# Mutating a minibinder against a HicB family antitoxin

The target is a type II toxin-antitoxin system HicB family antitoxin from Chloroflexota.

Target sequence: MTVLPVEDYLRRPYHIEIVASVDEDGDSGWVAEVRELQGCIAQGRTHDELFENVERAMTAWIDDALEAGDPVPEPHDEPSHSGRVLVRMPPWLHRDLVVAAQREGVSLNQLVVSLLAHGTGVMATGGAAPDRVAMTAEAR

Starting binder: NRIRKAMAVEFPGRIDVNFVVRLRDPSRPEPEYVGLRVAVDKATGRITRVDRWDPRRRRFVPDPLTELARGATLDELQALFN

Predicted structure:
């Protein structure tokens, strides 16, 4: 028996979000959405039925993507802690951050990390660069 | 656009059938996938309602396709997409 490509994907650790639901006829049940596979939705009257149907819904989703030549998203471990994030901001804030970083004698990245760490209550581990002036005073 | 049956749940008098719908998005290189829930009357085999999954609200919401699909069979609905 040949192993199908879908079966390989089904063994991967996709994240399944479950919510209780009541439909318009008043029937109660469960709904599952596979986080990485947008639009991959299953229903069940019980958890057992739900998970059987999750597998069917994933199979249909992945089969259709493969037949169309579309990419199948990989599951993500949450979080990877890469340290990389894209942030969009208004131009005035960008300008103010640049000016503040120059005044403090640090890179823009160092300044942003420090501000985020203060805002979250976490000290930046990689911010030990020598600081002759303003950074030391502000940290105190 | 494409539509594929994902699964079904049977209730007294009704079957709910979930479909995955693949939509083209001209502003993006990747397709968009949408989940539909279609209610079928077991006695007639005809569609009574179409709902769409709203991921932000985490619930099914009524879909305008109901008005076109009401009274059709599942085969007829699938033919509209393929």
């Amino acid at each position: 028996m040949t192993v199908l490509p879908v079966e390989d994907y089904l063994r991967r650790p996709y994240h399944i979000e479950i919510v209780a639901s009541v439909d318009e006829d008043g029937d109660s049940g469960w709904v599952a959405e596979v986080r990485e596979l947008q639009g991959c939705i299953a229903q069940g009257r019980t958890h057992d039925e739900l998970f059987e149907n999750v597998e069917r819904a994933m199979t249909a989703w992945i089969d259709d993507a493969l037949e169309a030549g579309d990419p199948v998203p990989e599951p993500h471990d949450e979080p990877s802690h890469s340290g990389r994030v894209l942030v969009r901001m208004p131009p005035w804030l960008h300008r103010d951050l640049v000016v503040a970083a120059q005044r403090e004698g640090v890179s823009l990245n160092q300044l942003v990390v420090s501000l985020l760490a203060h805002g979250t209550g976490v000290m930046a581990t990689g911010g030990a660069a020598p600081d002759r002036v303003a950074m030391t005073a502000e940290a105190r | 656009n494409r539509i594929r049956k994902a699964m079904a749940v049977e209730f007294p008098g009704r079957i709910d059938v979930n479909f995955v719908v693949r939509l083209r998005d001209p502003s993006r290189p990747e397709p968009e996938y949408v989940g539909l829930r279609v209610a079928v009357d077991k006695a007639t085999g005809r569609i009574t309602r179409v709902d769409r999954w709203d991921p932000r609200r985490r619930r099914f919401v009524p879909d305008p396709l109901t008005e076109l699909a009401r009274g059709a069979t599942l085969d007829e609905l699938q033919a509209l997409f393929n």

Every structure and outcome here reflects a computational prediction of the interface, and none is a laboratory measurement.

## 1. Asn18→Trp

Asn18→Trp yields a binder predicted to be tighter than the starting design. On the binder's second strand, asparagine hydrogen-bonds to target Gln43 and the Ile41 backbone. Tryptophan gives up the backbone bond but keeps one to Gln43 and rests against both residues. Its broad ring probably helps by covering hydrophobic surface while still donating a hydrogen bond. This mutant becomes the reference, the design that subsequent mutations build on.

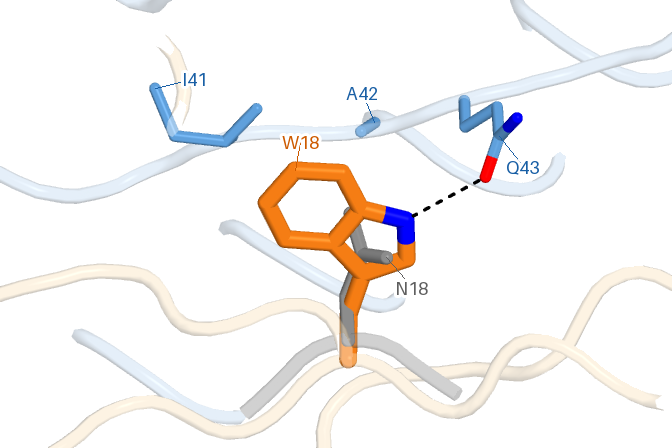
Asn18→Trp beside target Ile41, Ala42 and Gln43, with the old side chain gray, the new one orange and target residues blue. Throughout, dashed lines are the polar contacts of just the one model drawn; the discussion ignores those that don't recur across predictions.

## 2. Arg4→His/Phe11→Tyr

The predicted binding call for Arg4→His/Phe11→Tyr is a large loss. Both positions lie on the binder's first strand, where Arg4 forms salt bridges with Asp64 and Glu67 of the target helix, and Phe11 leans on target Asp27 and Arg45. The mutant cannot be placed reliably, so its contacts are unknown and neither mutation can be singled out.

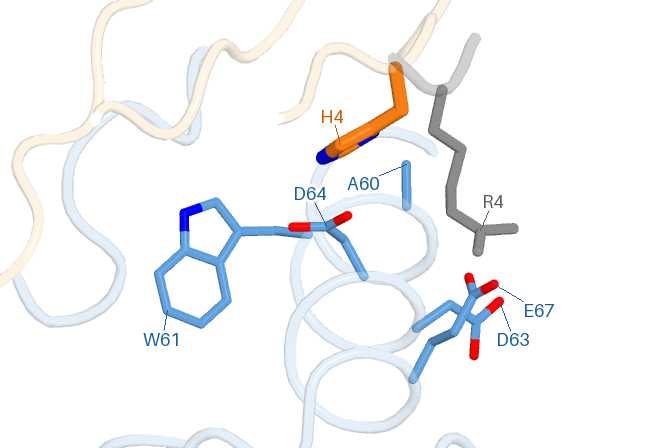
Arg4→His with target Ala60, Asp63, Asp64 and Glu67.

## 3. Ala6→Ile/Arg49→Pro

The expected consequence of Ala6→Ile/Arg49→Pro is greatly weakened binding. Isoleucine extends the first strand's contact from target Ala57 to Ala60, while proline, on the fourth strand, loses the salt bridge to target Glu24. Proline also lacks the backbone NH used in strand pairing, making it a plausible culprit, but the pair leaves the blame unresolved.

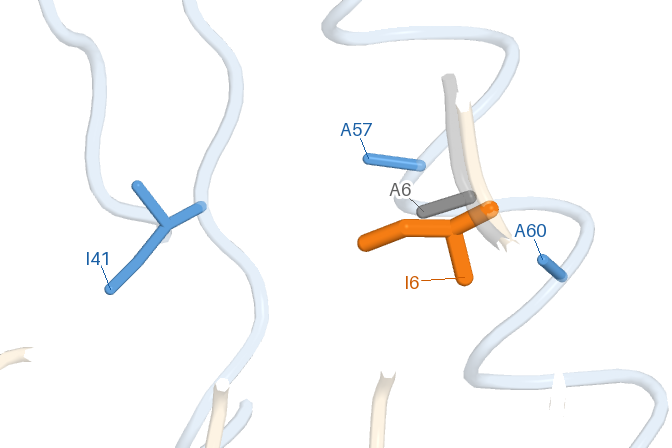
Ala6→Ile with target Ile41, Ala57 and Ala60.

## 4. Tyr33→Phe

Tyr33→Phe yields a far looser binder in the prediction. This third-strand tyrosine sits against target Trp61 and Ala65 and hydrogen-bonds to Asp70. Phenylalanine lacks only the hydroxyl, yet no dependable binding arrangement emerges, suggesting that a polar partner for Asp70 matters here.

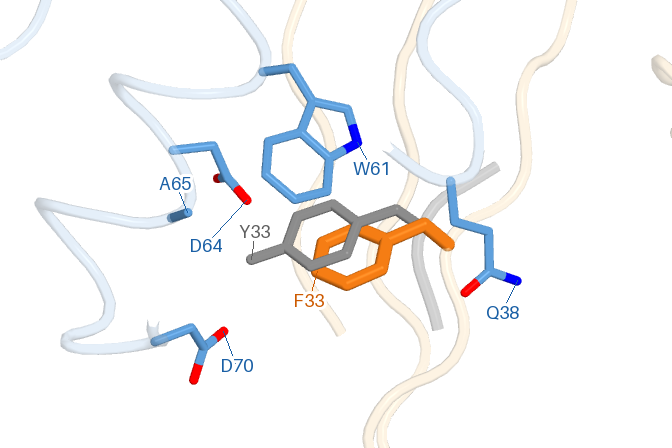
Tyr33→Phe with target Trp61, Asp64, Ala65 and Asp70.

## 5. Arg22→Leu

For Arg22→Leu, the computed call is a large loss of binding. From the second strand, arginine touches target Ala68 and forms a salt bridge with Asp70. Leucine only grazes Asp64, Ala68 and Asp70, and probably suffers because it offers the carboxylates neither charge nor hydrogen bonds.

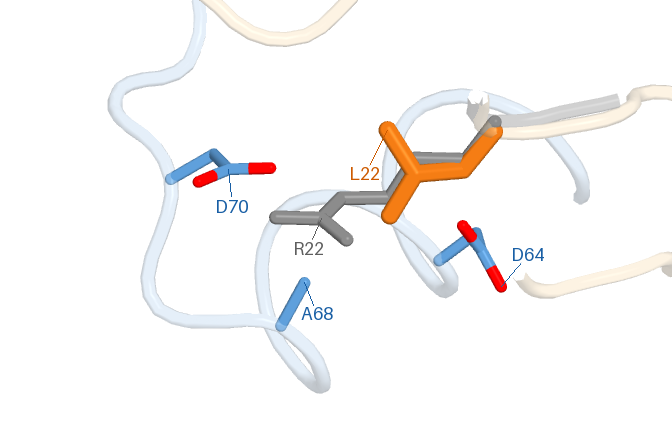
Arg22→Leu with target Asp64, Ala68 and Asp70.

## 6. Arg22→His

The predicted consequence of Arg22→His is preserved binding. Histidine replaces the salt bridge with hydrogen bonds to target Asp64 and Asp70. Set beside leucine, this suggests that the position needs a polar donor more than a full positive charge. With no clear gain, the reference keeps Arg22.

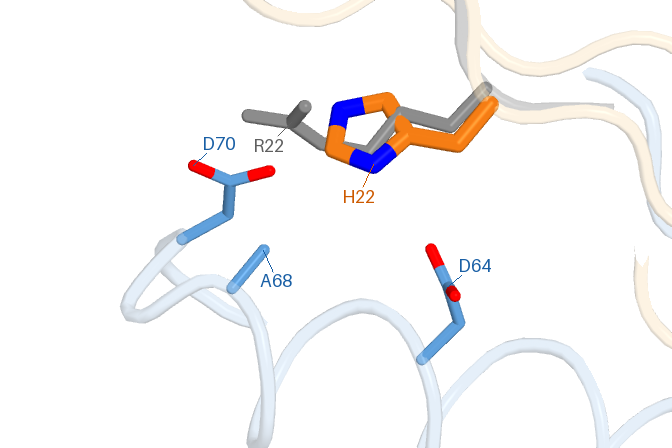
Arg22→His with target Asp64, Ala68 and Asp70.

## 7. Arg37→Gln

Arg37→Gln yields a binder expected to be much looser. In the reference, this third-strand arginine forms a salt bridge with Glu24 in an acidic target loop. The mutant's position on the target is uncertain, but a shorter, neutral side chain would be a poor substitute in that pairing.

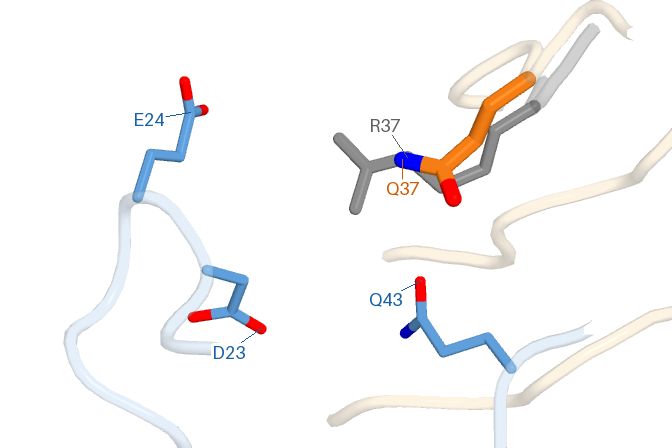
Arg37→Gln with target Asp23, Glu24 and Gln43.

## 8. Arg14→Met

The modelled call for Arg14→Met is a severe loss of binding. Arg14 reaches from the second strand to form salt bridges with target Asp23, Asp25 and Asp27. Methionine is long and flexible too, but uncharged, and no convincing complex emerges. The aspartate cluster probably needs its positive partner.

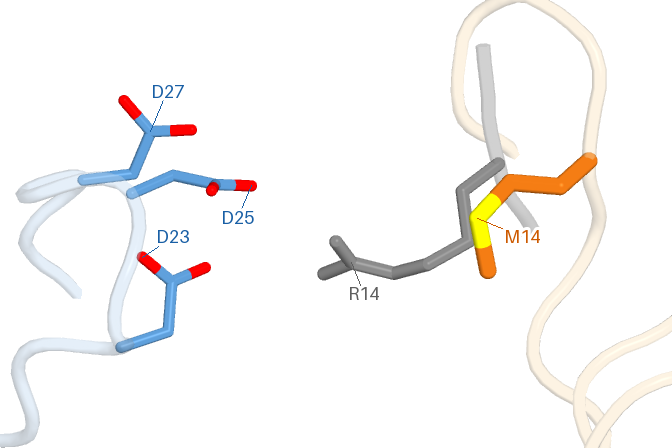
Arg14→Met with target Asp23, Asp25 and Asp27.

## 9. Glu32→Asn

The computed consequence of Glu32→Asn is essentially unchanged binding. The third-strand glutamate merely brushes target Gln38, whereas asparagine hydrogen-bonds to it. An exposed hydrogen bond often gains little over bonding to water, which may apply here. The reference stays as it is.

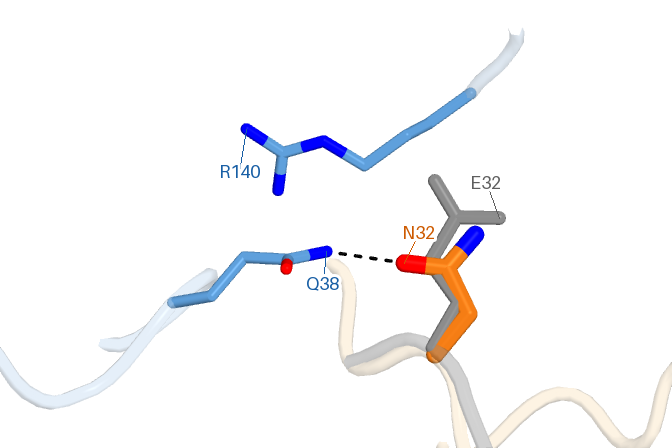
Glu32→Asn with target Gln38 and Arg140.

## 10. Tyr33→Arg

Tyr33→Arg yields a binder predicted to be tighter. Arginine keeps tyrosine's contacts with target Trp61 and Ala65, and replaces the hydrogen bond to Asp70 with salt bridges to Asp64 and Asp70. A long stem with a charged tip seems well suited to this hydrophobic patch edged with acids. Binder Arg22 also engages Asp64, while Arg2 and Arg4 lose their salt bridges to it. This mutant is the new reference.

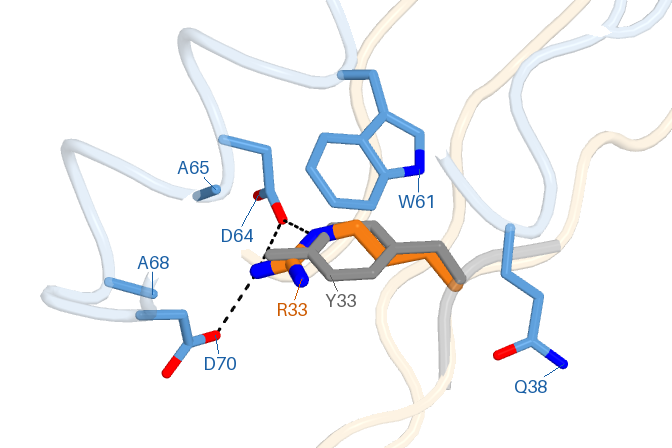
Tyr33→Arg with target Trp61, Asp64, Ala65 and Asp70, the old binder overlaid on the new pose.

## 11. Met7→Gly

The predicted binding call for Met7→Gly is a loss. The first-strand methionine lies between target Ala42, on a strand, and Asn53, Arg56 and Ala57, on the helix. Glycine retains just a faint contact with Asn53, so it probably leaves this junction unfilled and may loosen the binder's strand.

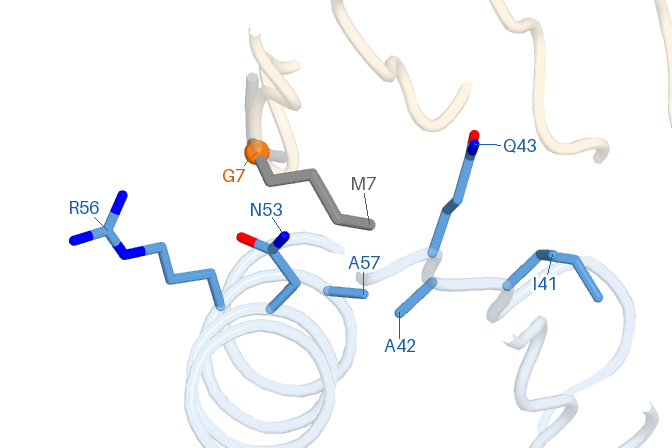
Met7→Gly with target Ala42, Asn53, Arg56 and Ala57.

## 12. Met7→Asn

The expected consequence of Met7→Asn is preserved binding. Asparagine still touches target Ala42 and Asn53, and exchanges the Arg56 and Ala57 contacts for hydrogen bonds to the backbone of Ile41 and Gln43. Polar anchoring apparently makes up for the smaller side chain. The reference retains Met7.

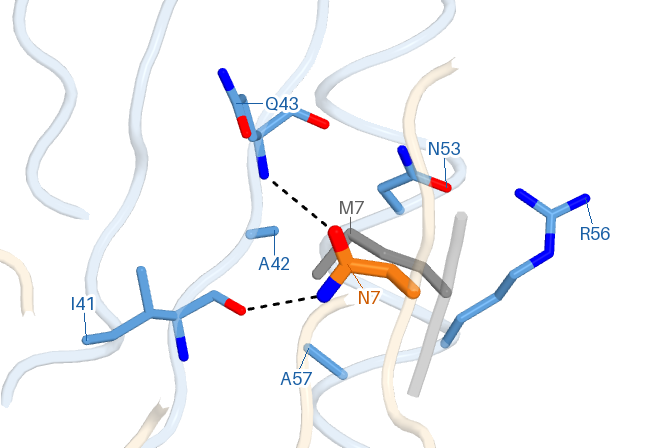
Met7→Asn with target Ile41, Ala42, Gln43 and Asn53.

## 13. Met7→Asn/Arg58→Gly

Met7→Asn/Arg58→Gly yields a tighter binder in the prediction. Asn7 again bonds to the backbone of target Ile41 and Gln43. On the fifth strand, Arg58 hardly reaches target Val19, but glycine makes a backbone-to-backbone hydrogen bond with Val22, perhaps because the chains can approach more closely. Binder Ala6 gains a similar bond with target Ala57.

Since Met7→Asn alone makes little difference, the gain points to Gly58, either by itself or together with Asn7. Both mutations enter the reference.

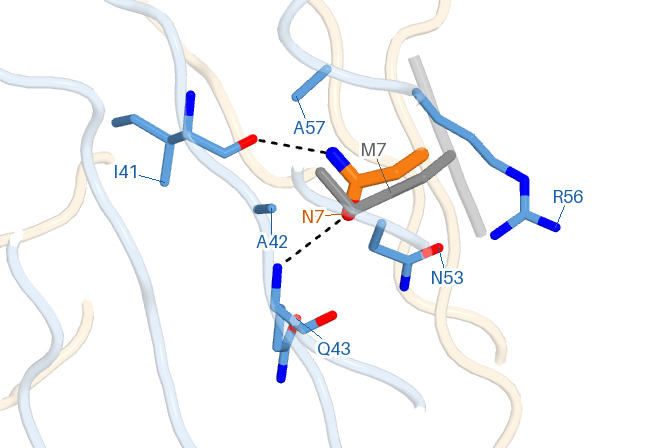
Met7→Asn, from the double mutant, with target Ile41, Ala42, Gln43 and Asn53.

## 14. Arg4→Ser

For Arg4→Ser, the computed call is no real change in binding. Arginine lies along target Ala60, Asp63 and Asp64 and pairs with Glu67, while serine only skims Asp64. Binder Arg2 picks up the Glu67 salt bridge, which may compensate. Arg4 thus looks replaceable in this design, though the reference keeps it.

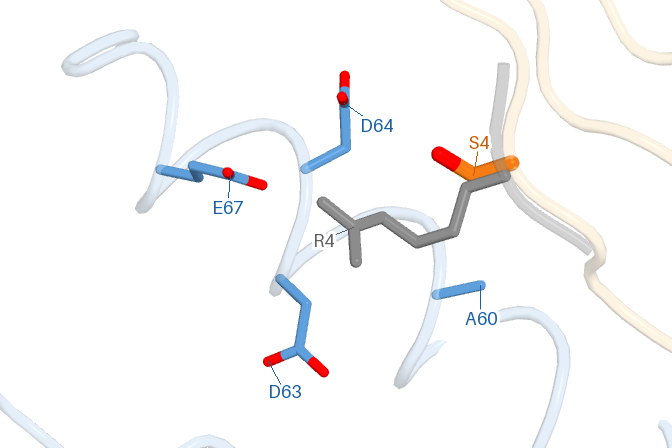
Arg4→Ser with target Ala60, Asp63, Asp64 and Glu67.

## 15. Arg33→Trp/Trp53→Tyr

The predicted consequence of Arg33→Trp/Trp53→Tyr is sharply weakened binding. Trp33 still meets target Trp61 and Ala65 but cannot form the salt bridges to Asp64 and Asp70. On the fourth strand, Tyr53 keeps contact with target Val19 and Val31 but loses Ser21 and Glu33. Lost charge pairing, reduced coverage or both could be responsible.

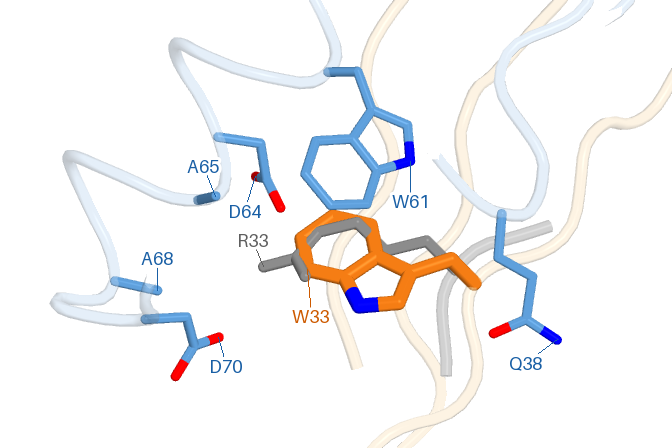
Arg33→Trp with target Gln38, Trp61, Asp64, Ala65 and Asp70.

## 16. Val9→Arg

Val9→Arg yields a binder modelled as much looser. The first-strand valine nestles against target Gln43 and Arg45. Arginine gains a salt bridge with Glu49 but brings its positive charge close to Arg45, and backbone contacts slip: binder Ala6 loses its bond to target Ala57, and Asn7 its bond to Ile41. Repulsion and bulk probably outweigh the new pairing.

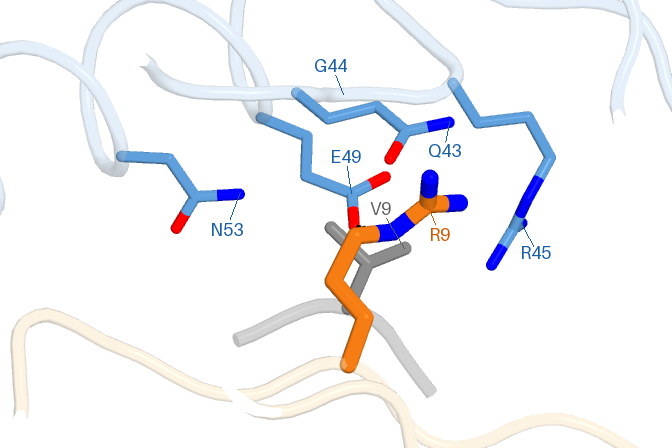
Val9→Arg with target Gln43, Arg45 and Glu49.

## 17. Lys5→Glu

The predicted binding call for Lys5→Glu is no change. Either side chain at this first-strand position makes only glancing contact with target Ala60, which likely explains why reversing the charge matters so little. The mutation is not kept.

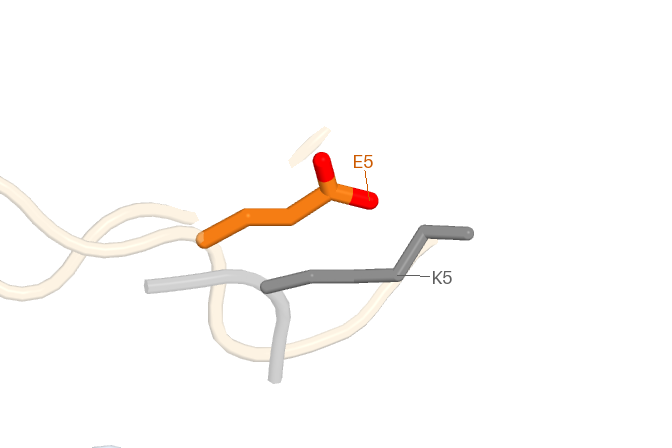
Lys5→Glu, with no target residue near enough to be drawn.

## 18. Arg49→His

The expected consequence of Arg49→His is preserved binding. Histidine stays against target Glu24 and replaces the salt bridge with a hydrogen bond, so a polar contact appears sufficient here. The reference keeps Arg49.

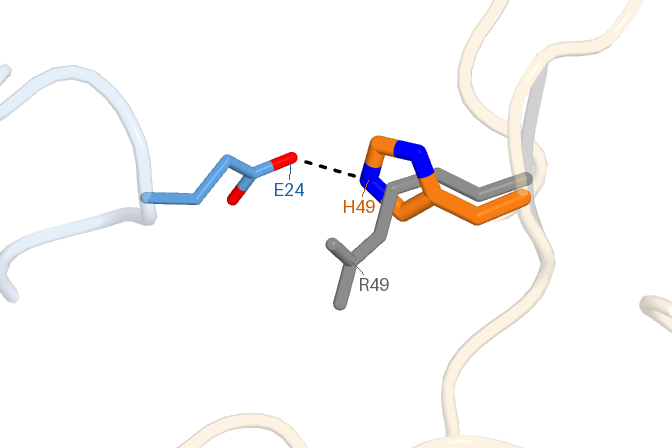
Arg49→His with target Glu24.

## The best design

The best design is mutant 13, which carries Met7→Asn/Asn18→Trp/Tyr33→Arg/Arg58→Gly and is predicted to bind far better than the starting design, with a confidently modelled interface.

Final binder: NRIRKANAVEFPGRIDVWFVVRLRDPSRPEPERVGLRVAVDKATGRITRVDRWDPRRGRFVPDPLTELARGATLDELQALFN

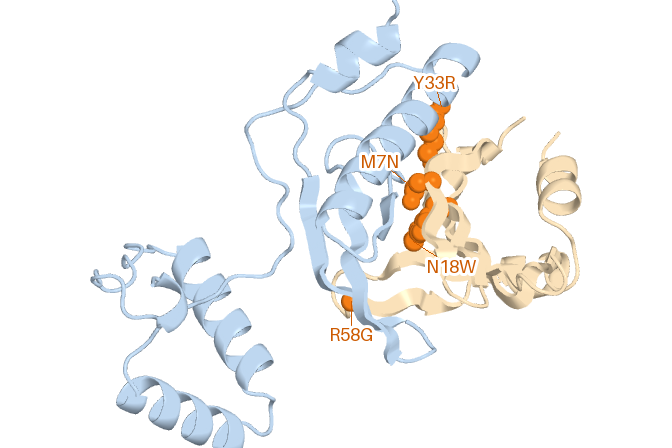
The final complex, with the target pale blue, the binder pale orange and side chains that differ from the start shown as orange spheres.

## What this target wants

The predictions favor positive or hydrogen-bond-donating side chains opposite the target's acidic patches. Binder Arg14 and Arg37 serve the stretch from target Asp23 to Asp25, and Arg33 serves Asp64 and Asp70. Binder positions 22 and 49 accept arginine or histidine, while positions 4, 5 and 32 tolerate the substitutions tried.

Along the target's strands, they favor close coverage and backbone hydrogen bonds: tryptophan at binder position 18 over target Ile41 and Gln43, asparagine or methionine at 7, and glycine at 58 (tested only with Asn7) beside target Val22. Compact Val9 is worth keeping, as is Trp53, although it was changed only in a pair.

The predictions disfavor purely hydrophobic side chains at binder positions 14, 22 and 33, glutamine at 37, glycine at 7, and arginine at 9, where it crowds the positive charge of target Arg45.